The target is the host attachment protein from Paracoccaceae.

Target sequence: MALLAKGIWIIAAGGERALFLENIGTPDKPKLSLHERAESDGTDMELADRPGRMQDTGKQQLSAMEMTDHDQLARDRFAAQVAAKINKLVTKKGIGRLIVVAPPHTLSVLRSEISDAARKTIMAEIDKDLTHHPLEKIGALVAADIDPL

Starting binder sequence: PLSAAERLARAFRRAARRAGVDPARRRAYVDDDGFFVVRGAGSSTIRIRPSPSASDDELRPYARRLLRFLLRHRQ

Structure prediction before any mutation:
């Protein structure tokens, strides 16, 4: 039994970046093709457009809490956007088998936001952020975890 | 009847017993969503839901390979 069959999709996500990948190789020699790269659209840079909570006069404690809340909200919103893209892939492309690779909090949001149809396609989850690796390395790391030799 | 994930867990526990490893030591279970859950390399968590049609002849060798890998990378 091999999970990284040719044609399976891998969704690698982190807090700010997601890669929508397809294995066009074999389980023994995976070769990942990039279909889409999604990134957080600079929501942190858009903080200047927010209502005046991000002014330069806040208390240190309040400012630190506000920055932490903004960072977490941005990560949650991005994870929800990734979930919406997964739902569309399942519905529009008929993708029947997914592997999801993301850090624990991102996985938690993805699980809560994906549709039941998408949830049924997930064959494996790995709680790692692999989005900063070259595609070749992502394939090797996923294979080592779920299709070890 | 057991799900494929439960059959995988059974095969993994059997392989662990043969290797002298206690499978119950927080390394393997089936969760509420029907995934076989195990800790991978580097203390990551791996959740696997084999095809419902996977046979025991497929699951048993897979469980042995998975155990072997985890024993080599027990960090």
């Amino acid at each position: 039994m091999a999970l990284l069959a040719k044609g399976i999709w891998i969704i690698a996500a982190g807090g700010e970046r997601a890669l929508f990948l397809e294995n066009i190789g074999t389980p023994d020699k995976p070769k990942l093709s990039l279909h889409e790269r999604a990134e957080s659209d600079g929501t942190d840079m858009e903080l200047a457009d927010r209502p005046g909570r991000m002014q330069d006069t806040g208390k240190q404690q309040l400012s630190a809490m506000e920055m932490t809340d903004h960072d977490q909200l941005a990560r949650d919103r991005f994870a929800a956007q990734v979930a919406a893209k997964i739902n569309k892939l399942v519905t529009k492309k008929g993708i029947g088998r997914l592997i999801v690779v993301a850090p624990p909090h991102t996985l938690s949001v993805l699980r809560s936001e994906i549709s039941d149809a998408a949830r049924k396609t997930i064959m494996a989850e790995i709680d790692k952020d692999l989005t900063h690796h070259p595609l070749e390395k992502i394939g090797a790391l996923v294979a080592a975890d779920i299709d070890p030799l | 009847p057991l799900s494929a994930a439960e059959r995988l867990a059974r095969a993994f526990r059997r392989a662990a017993r043969r290797a002298g490893v206690d499978p119950a030591r927080r390394r393997a279970y089936v969760d509420d969503d029907g995934f076989f859950v195990v800790r991978g390399a580097g203390s990551s968590t791996i959740r696997i839901r084999p095809s419902p049609s996977a046979s025991d002849d497929e699951l048993r060798p897979y469980a042995r390979r998975l155990l072997r890998f985890l024993l080599r990378h027990r960090q």

All structures and binding outcomes here are computed predictions, not measurements.

What happens when the starting binder takes the edits alanine 54 to lysine and arginine 74 to glutamine? Predicted binding is much weaker. Loop position 54 still only grazes target Met1, and 74 has no lasting contact. Binder Pro50 and Leu59 leave Met1 while other contacts form, so the cause is unclear.

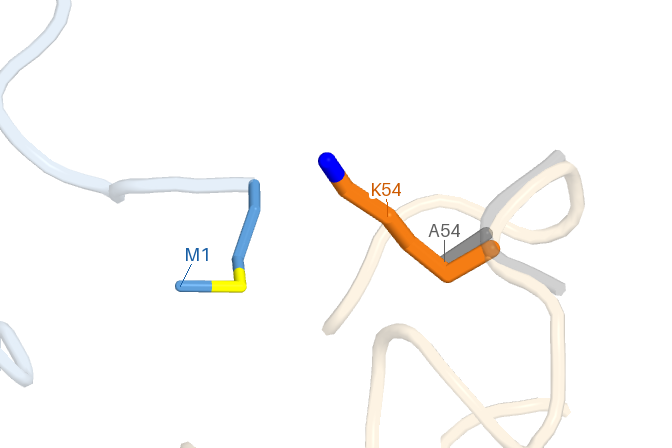
Alanine 54 to lysine near target Met1, with the old side chain gray, the new orange and target residues blue. Only one of the repeated predictions is pictured each time, with dashes for its possible hydrogen bonds; some don't hold up in repeat predictions, and the text doesn't count them.

How do phenylalanine 35 to tryptophan, serine 44 to asparagine and leucine 59 to threonine fare? The variant comes out behind in the prediction. The larger strand residues add contacts with target Ala124, Glu125 and Asp127, but helix position 59 loses target Met1, a hydrophobic contact that may outweigh those gains.

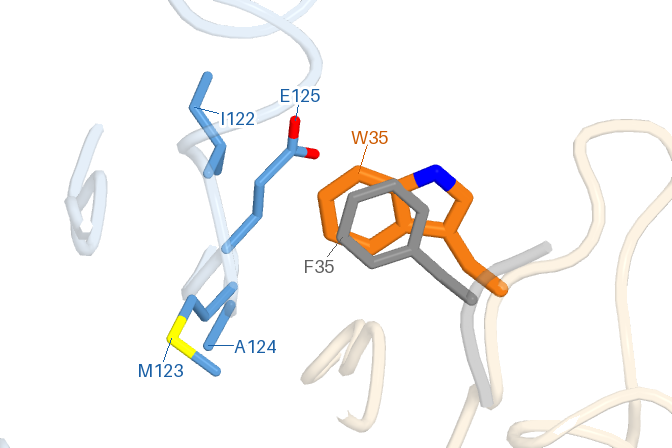
Phenylalanine 35 to tryptophan beside target Ile122, Ala124 and Glu125.

What about alanine 41 to asparagine, arginine 65 to valine and phenylalanine 69 to isoleucine? Predicted binding is about the same, and the start remains the running best. Position 65 trades a hydrogen bond to target Met1 for packing against Ile146 and Pro148, while 69 moves from target Ala144 and Pro148 to Asp145. These exchanges may cancel out.

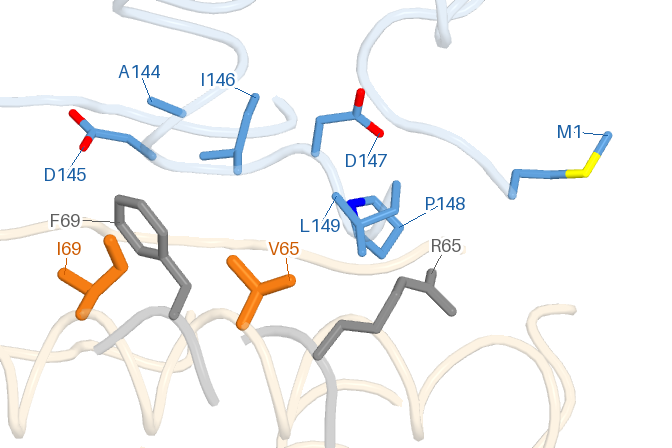
Arginine 65 to valine and phenylalanine 69 to isoleucine, with target Met1 and Ala144 through Leu149.

What follows from phenylalanine 35 to histidine, threonine 45 to valine and arginine 65 to leucine? The predicted effect is strongly negative. The original residues meet target Ile122, Asp127 and Met1, respectively, but the variant cannot be placed reliably, so contacts cannot explain the drop.

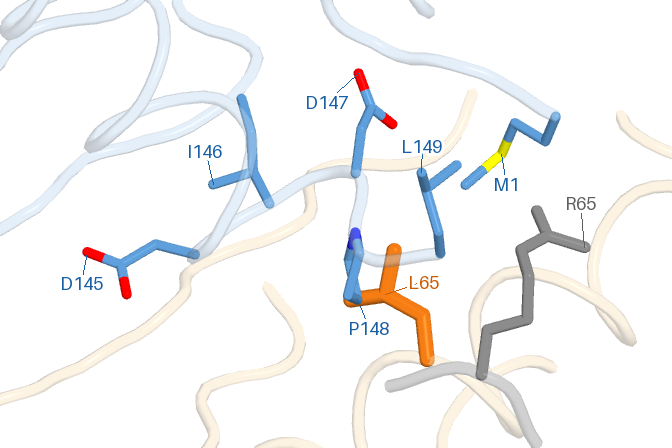
Arginine 65 to leucine, overlaid on the earlier pose near target Met1, Ile146 and Pro148.

Do alanine 9 to asparagine and tyrosine 29 to histidine make a difference? The pair is expected to enhance affinity, and both edits enter the running best. These positions, in the binder's first helix and first strand, have no stable target contact before or after, leaving the gain unexplained.

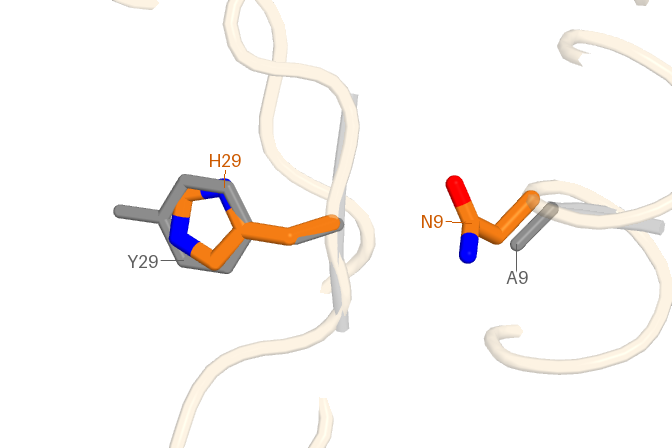
Alanine 9 to asparagine and tyrosine 29 to histidine, with no target residue near enough to show.

How do arginine 49 to tyrosine, glutamate 58 to glycine and phenylalanine 69 to tyrosine compare with this running best? Predicted binding is weaker. Loop position 49 loses its hydrogen bonds to the backbone of target Arg119 and Ile122. A new bond from binder Tyr69 to target Asp145 apparently fails to compensate, and glycine may loosen the binder's second helix.

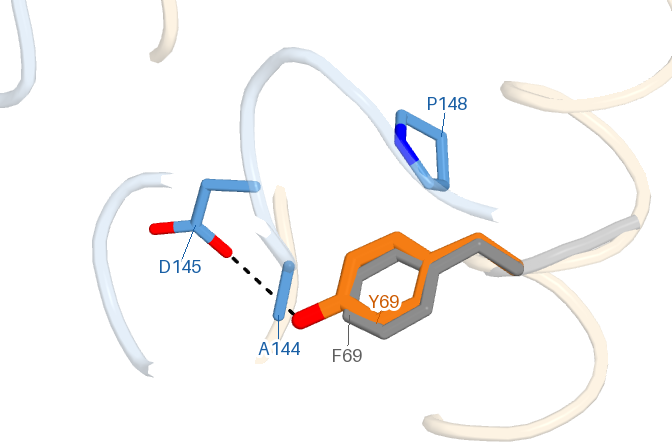
Phenylalanine 69 to tyrosine beside target Ala144, Asp145 and Pro148.

What is the effect of proline 50 to leucine with tyrosine 62 to asparagine? They are expected to reduce affinity sharply. Both original residues rest against target Met1, and Tyr62, on the second helix, also packs against and hydrogen-bonds to target Ile146. Neither replacement holds a contact and the binder shifts, suggesting that one or both rings anchor it to this hydrophobic patch.

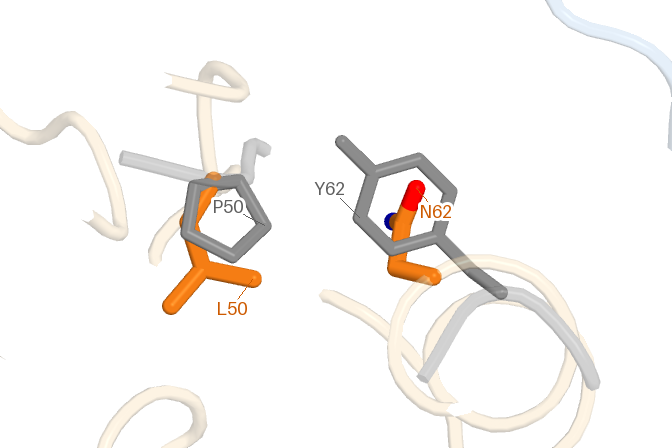
Tyrosine 62 to asparagine and proline 50 to leucine, with the old binder overlaid on the new pose and no target residue within range.

Where do arginine 17 to alanine and arginine 49 to proline leave the design? It comes out far behind in the prediction. Position 17 is off the interface, but Pro49 loses the hydrogen bonds to target Arg119, Ile122 and Met123. The binder shifts, and its Thr45 loses backbone pairing with target Asp127. Proline has no backbone NH, which plausibly disrupts the pairing of strands.

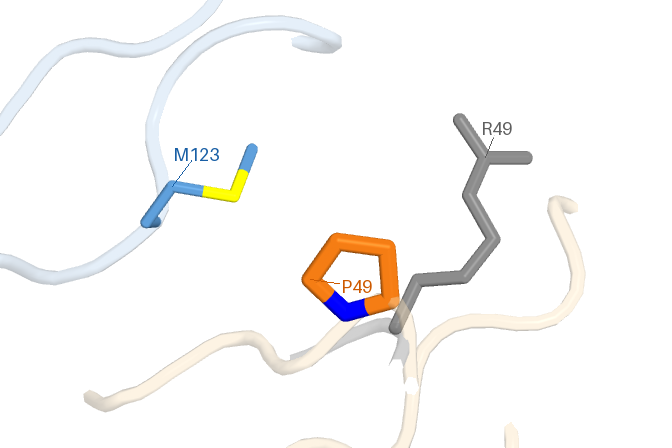
Arginine 49 to proline beside target Met123, with the old binder overlaid on the new pose.

What comes of phenylalanine 35 to leucine, threonine 45 to serine and proline 50 to alanine? Predicted binding is much weaker. Ser45 retains a hydroxyl and the hydrogen bonds to target Asp127. The smaller residues at 35 and 50 lose target Ile122 and Met1, respectively, making lost packing the likelier cause.

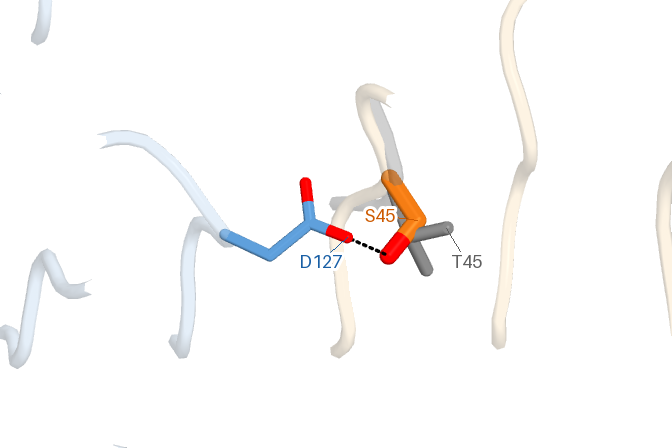
Threonine 45 to serine beside target Asp127.

How does a variant with threonine 45 to aspartate, arginine 47 to isoleucine and glutamate 58 to aspartate do? The predicted effect is strongly negative, and no dependable binding arrangement emerges. Binder Thr45 had hydrogen-bonded to target Asp127, and binder Arg47 had formed a salt bridge with target Glu125. Adding negative charge and removing positive charge probably suits this acidic strand poorly.

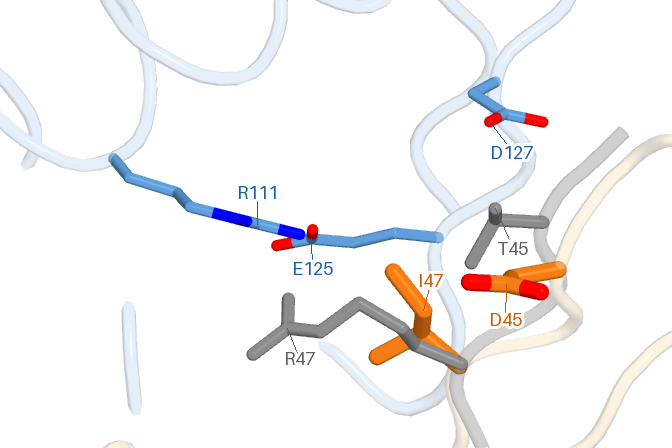
Arginine 47 to isoleucine and threonine 45 to aspartate, with target Arg111, Glu125 and Asp127.

What about isoleucine 46 to alanine with leucine 59 to phenylalanine? This pair is expected to reduce affinity greatly. Phe59 keeps the contact with target Met1, but strand position 46 stops packing against target Asp145, and binder Ile48 leaves target Leu3. Alanine may leave a gap, or the bulkier phenylalanine may disturb its neighbours.

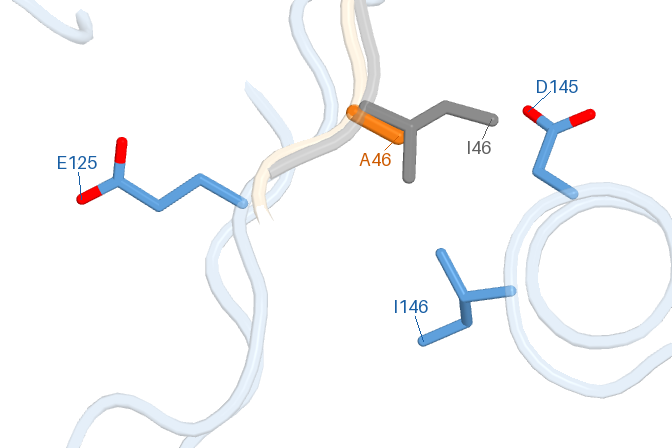
Isoleucine 46 to alanine near target Glu125, Asp145 and Ile146.

What do proline 1 to serine, serine 44 to histidine and serine 51 to glutamate do? The variant comes out ahead in the prediction and becomes the running best. His44 keeps the contact with target Lys128 and adds packing and a hydrogen bond with Asp145. Where serine only brushed target Met123, loop residue Glu51 lies against it and forms a salt bridge with target Arg97. Either edit could explain the gain, while binder position 1 stays off the interface.

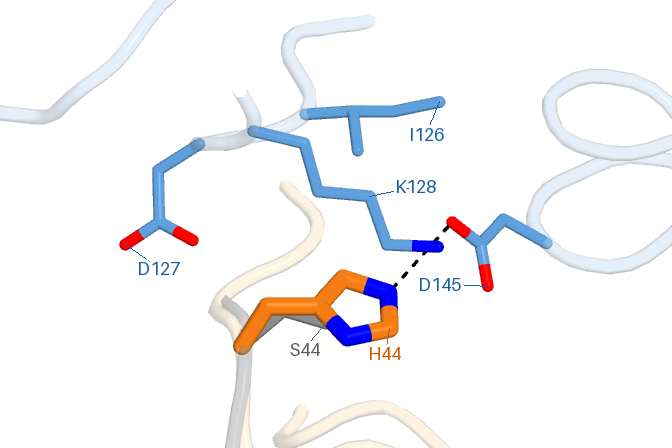
Serine 44 to histidine beside target Lys128 and Asp145.

How do glycine 42 to proline and arginine 49 to asparagine compare with the updated running best? Predicted binding is far weaker. Asn49 keeps the backbone pairing with target Met123 but loses the bonds to Arg119 and Ile122, probably for lack of reach. Position 42 has no regular target contact, though proline could strain its loop.

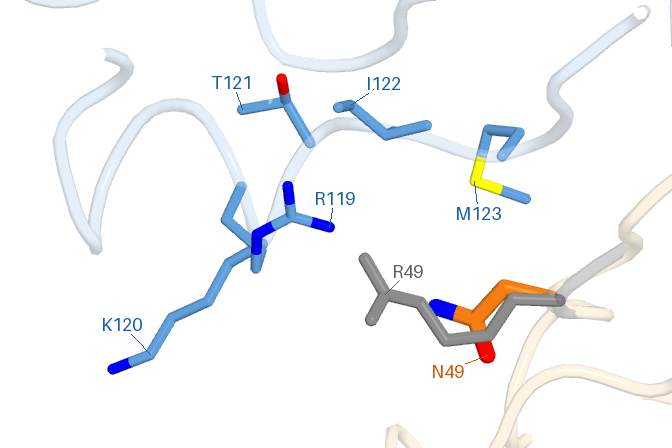
Arginine 49 to asparagine near target Arg119, Ile122 and Met123.

What if arginine 49 to asparagine comes with arginine 74 to glutamine? The predicted effect is again strongly negative. The same bonds disappear at 49, and binder His44 loses its hold on target Asp145. Position 74 remains outside the interface, although an indirect contribution is possible.

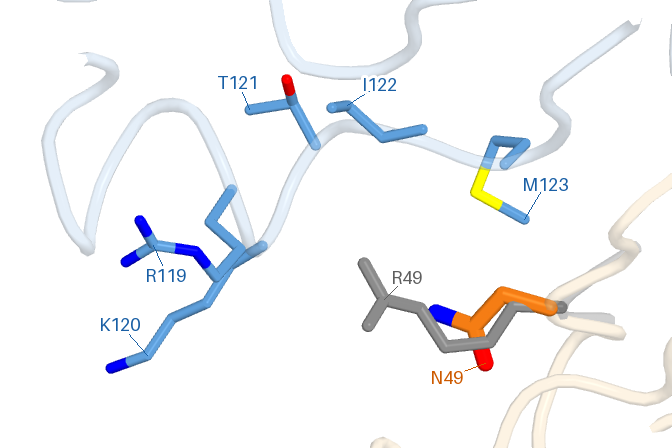
Arginine 49 to asparagine alongside target Arg119 through Met123.

And arginine 49 to asparagine with phenylalanine 69 to leucine? This variant comes out behind in the prediction. Leu69 preserves the packing against target Ala144 and Pro148, while Asn49 again misses target Arg119 and Ile122. That recurring loss implicates position 49, though the edit is not tested alone.

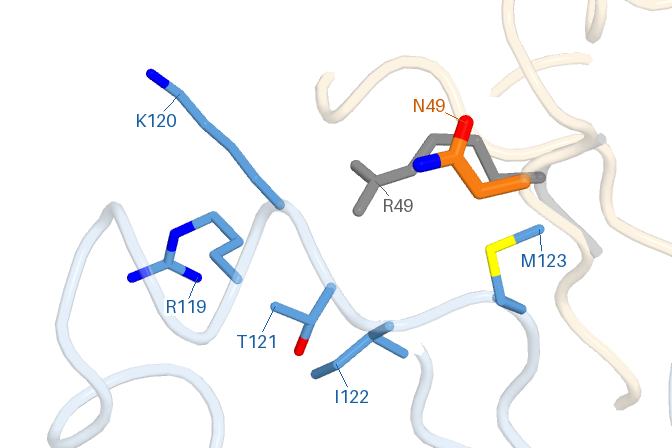
Arginine 49 to asparagine, shown with target Arg119, Ile122 and Met123.

What results from histidine 44 to tyrosine, arginine 65 to glutamine and phenylalanine 69 to isoleucine? Predicted binding is much weaker. Tyr44 keeps histidine's contacts and adds target Ile126. On the helix, however, Gln65 loses the bond to target Met1, Ile69 only skims target Ala144, and Leu66 leaves target Pro148. Isoleucine at 69 was tolerated earlier, so the combination may matter.

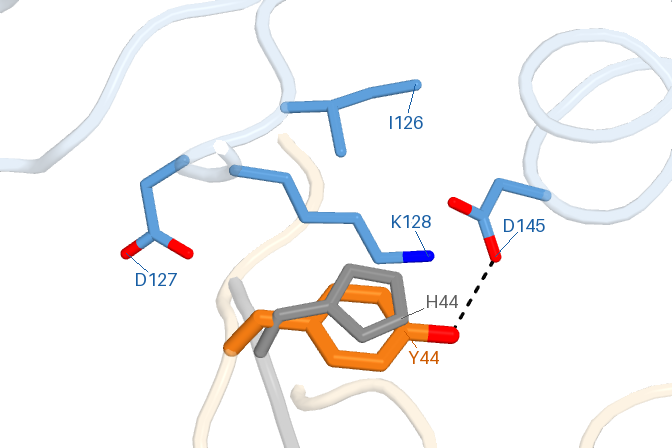
Histidine 44 to tyrosine beside target Ile126, Lys128 and Asp145.

How do arginine 49 to leucine, leucine 59 to asparagine and phenylalanine 69 to leucine fare? They are expected to reduce affinity substantially. The Leu49 side chain cannot hydrogen-bond to target Arg119 or Ile122, and polar Asn59 loses target Met1, as does binder Pro50. Both kinds of loss may contribute, while Leu69 still reaches target Pro148.

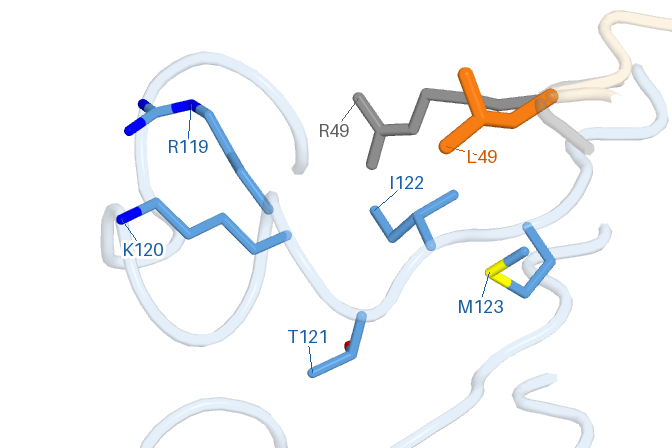
Arginine 49 to leucine near target Arg119, Ile122 and Met123.

What happens with glutamate 58 to lysine and phenylalanine 69 to histidine? Predicted binding is essentially unchanged, and neither edit is kept. Position 58 only grazes target Met1 with either charge. His69 maintains packing against target Ala144 and Pro148 and adds a bond to the Ala144 backbone, suggesting that this ring can stand in for phenylalanine.

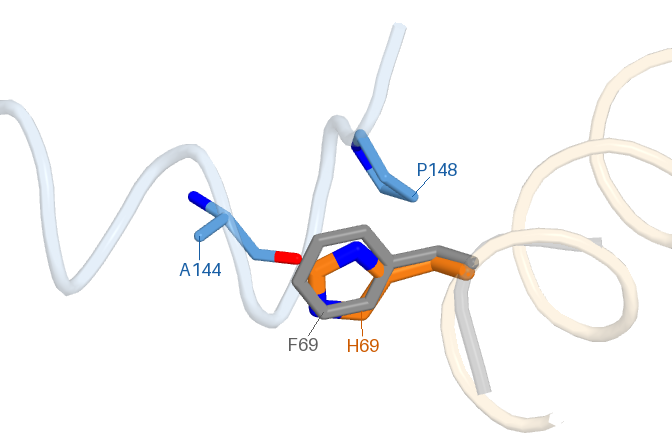
Phenylalanine 69 to histidine beside target Ala144 and Pro148.

What is the effect of phenylalanine 35 to methionine with arginine 49 to tryptophan? The predicted effect is negative. Position 35 moves from target Ile122 to Glu125, and Trp49 rests against target Met123 without arginine's bonds to Arg119 and Ile122. Bulk seems a poor substitute for those bonds.

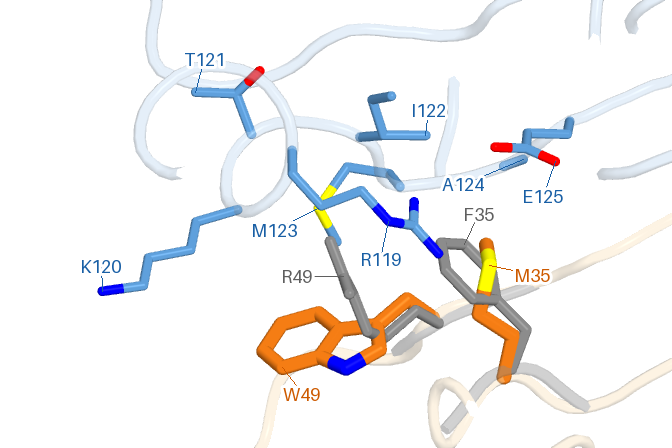
Arginine 49 to tryptophan and phenylalanine 35 to methionine, with target Arg119 through Glu125.

The overall best design, with stronger predicted binding than the start, carries proline 1 to serine, alanine 9 to asparagine, tyrosine 29 to histidine, serine 44 to histidine and serine 51 to glutamate.

Final binder sequence: SLSAAERLNRAFRRAARRAGVDPARRRAHVDDDGFFVVRGAGSHTIRIRPEPSASDDELRPYARRLLRFLLRHRQ

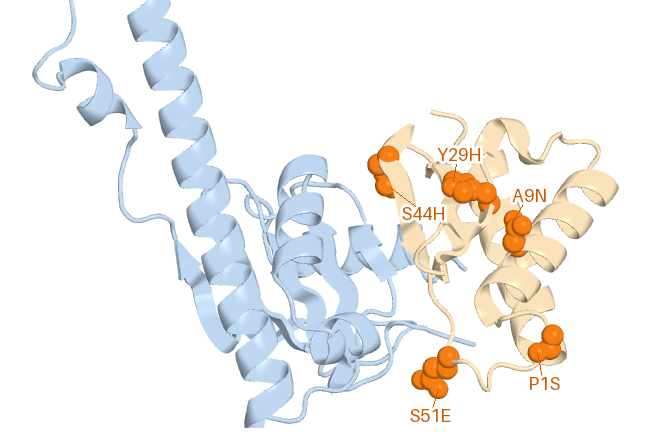
The final complex, with the target pale blue, the binder pale orange and side chains that differ from the start as orange spheres.

The predictions favor a binder whose backbone at 45, 47 and 49 pairs with target Asp127, Glu125 and Met123. Because edits came in groups, side-chain preferences are inferences: a hydroxyl at 45, a positive charge at 47 and, most consistently, arginine at 49 to reach the backbone of target Arg119 and Ile122. At either end, they favor histidine at 44 for target Asp145 and glutamate at 51 for target Arg97.

They also favor hydrophobic packing, with binder Phe35 on target Ile122, and binder Ile46, Ile48, Pro50, Leu59, Tyr62 and Leu66 covering the target's two ends around Met1, Leu3, Ile146 and Pro148. Binder positions 58, 65 and 69 tolerate some changes, depending on the accompanying edits. The changes to avoid are replacing Arg49, making the pairing strand more acidic, and putting small or polar residues in place of those hydrophobic contacts.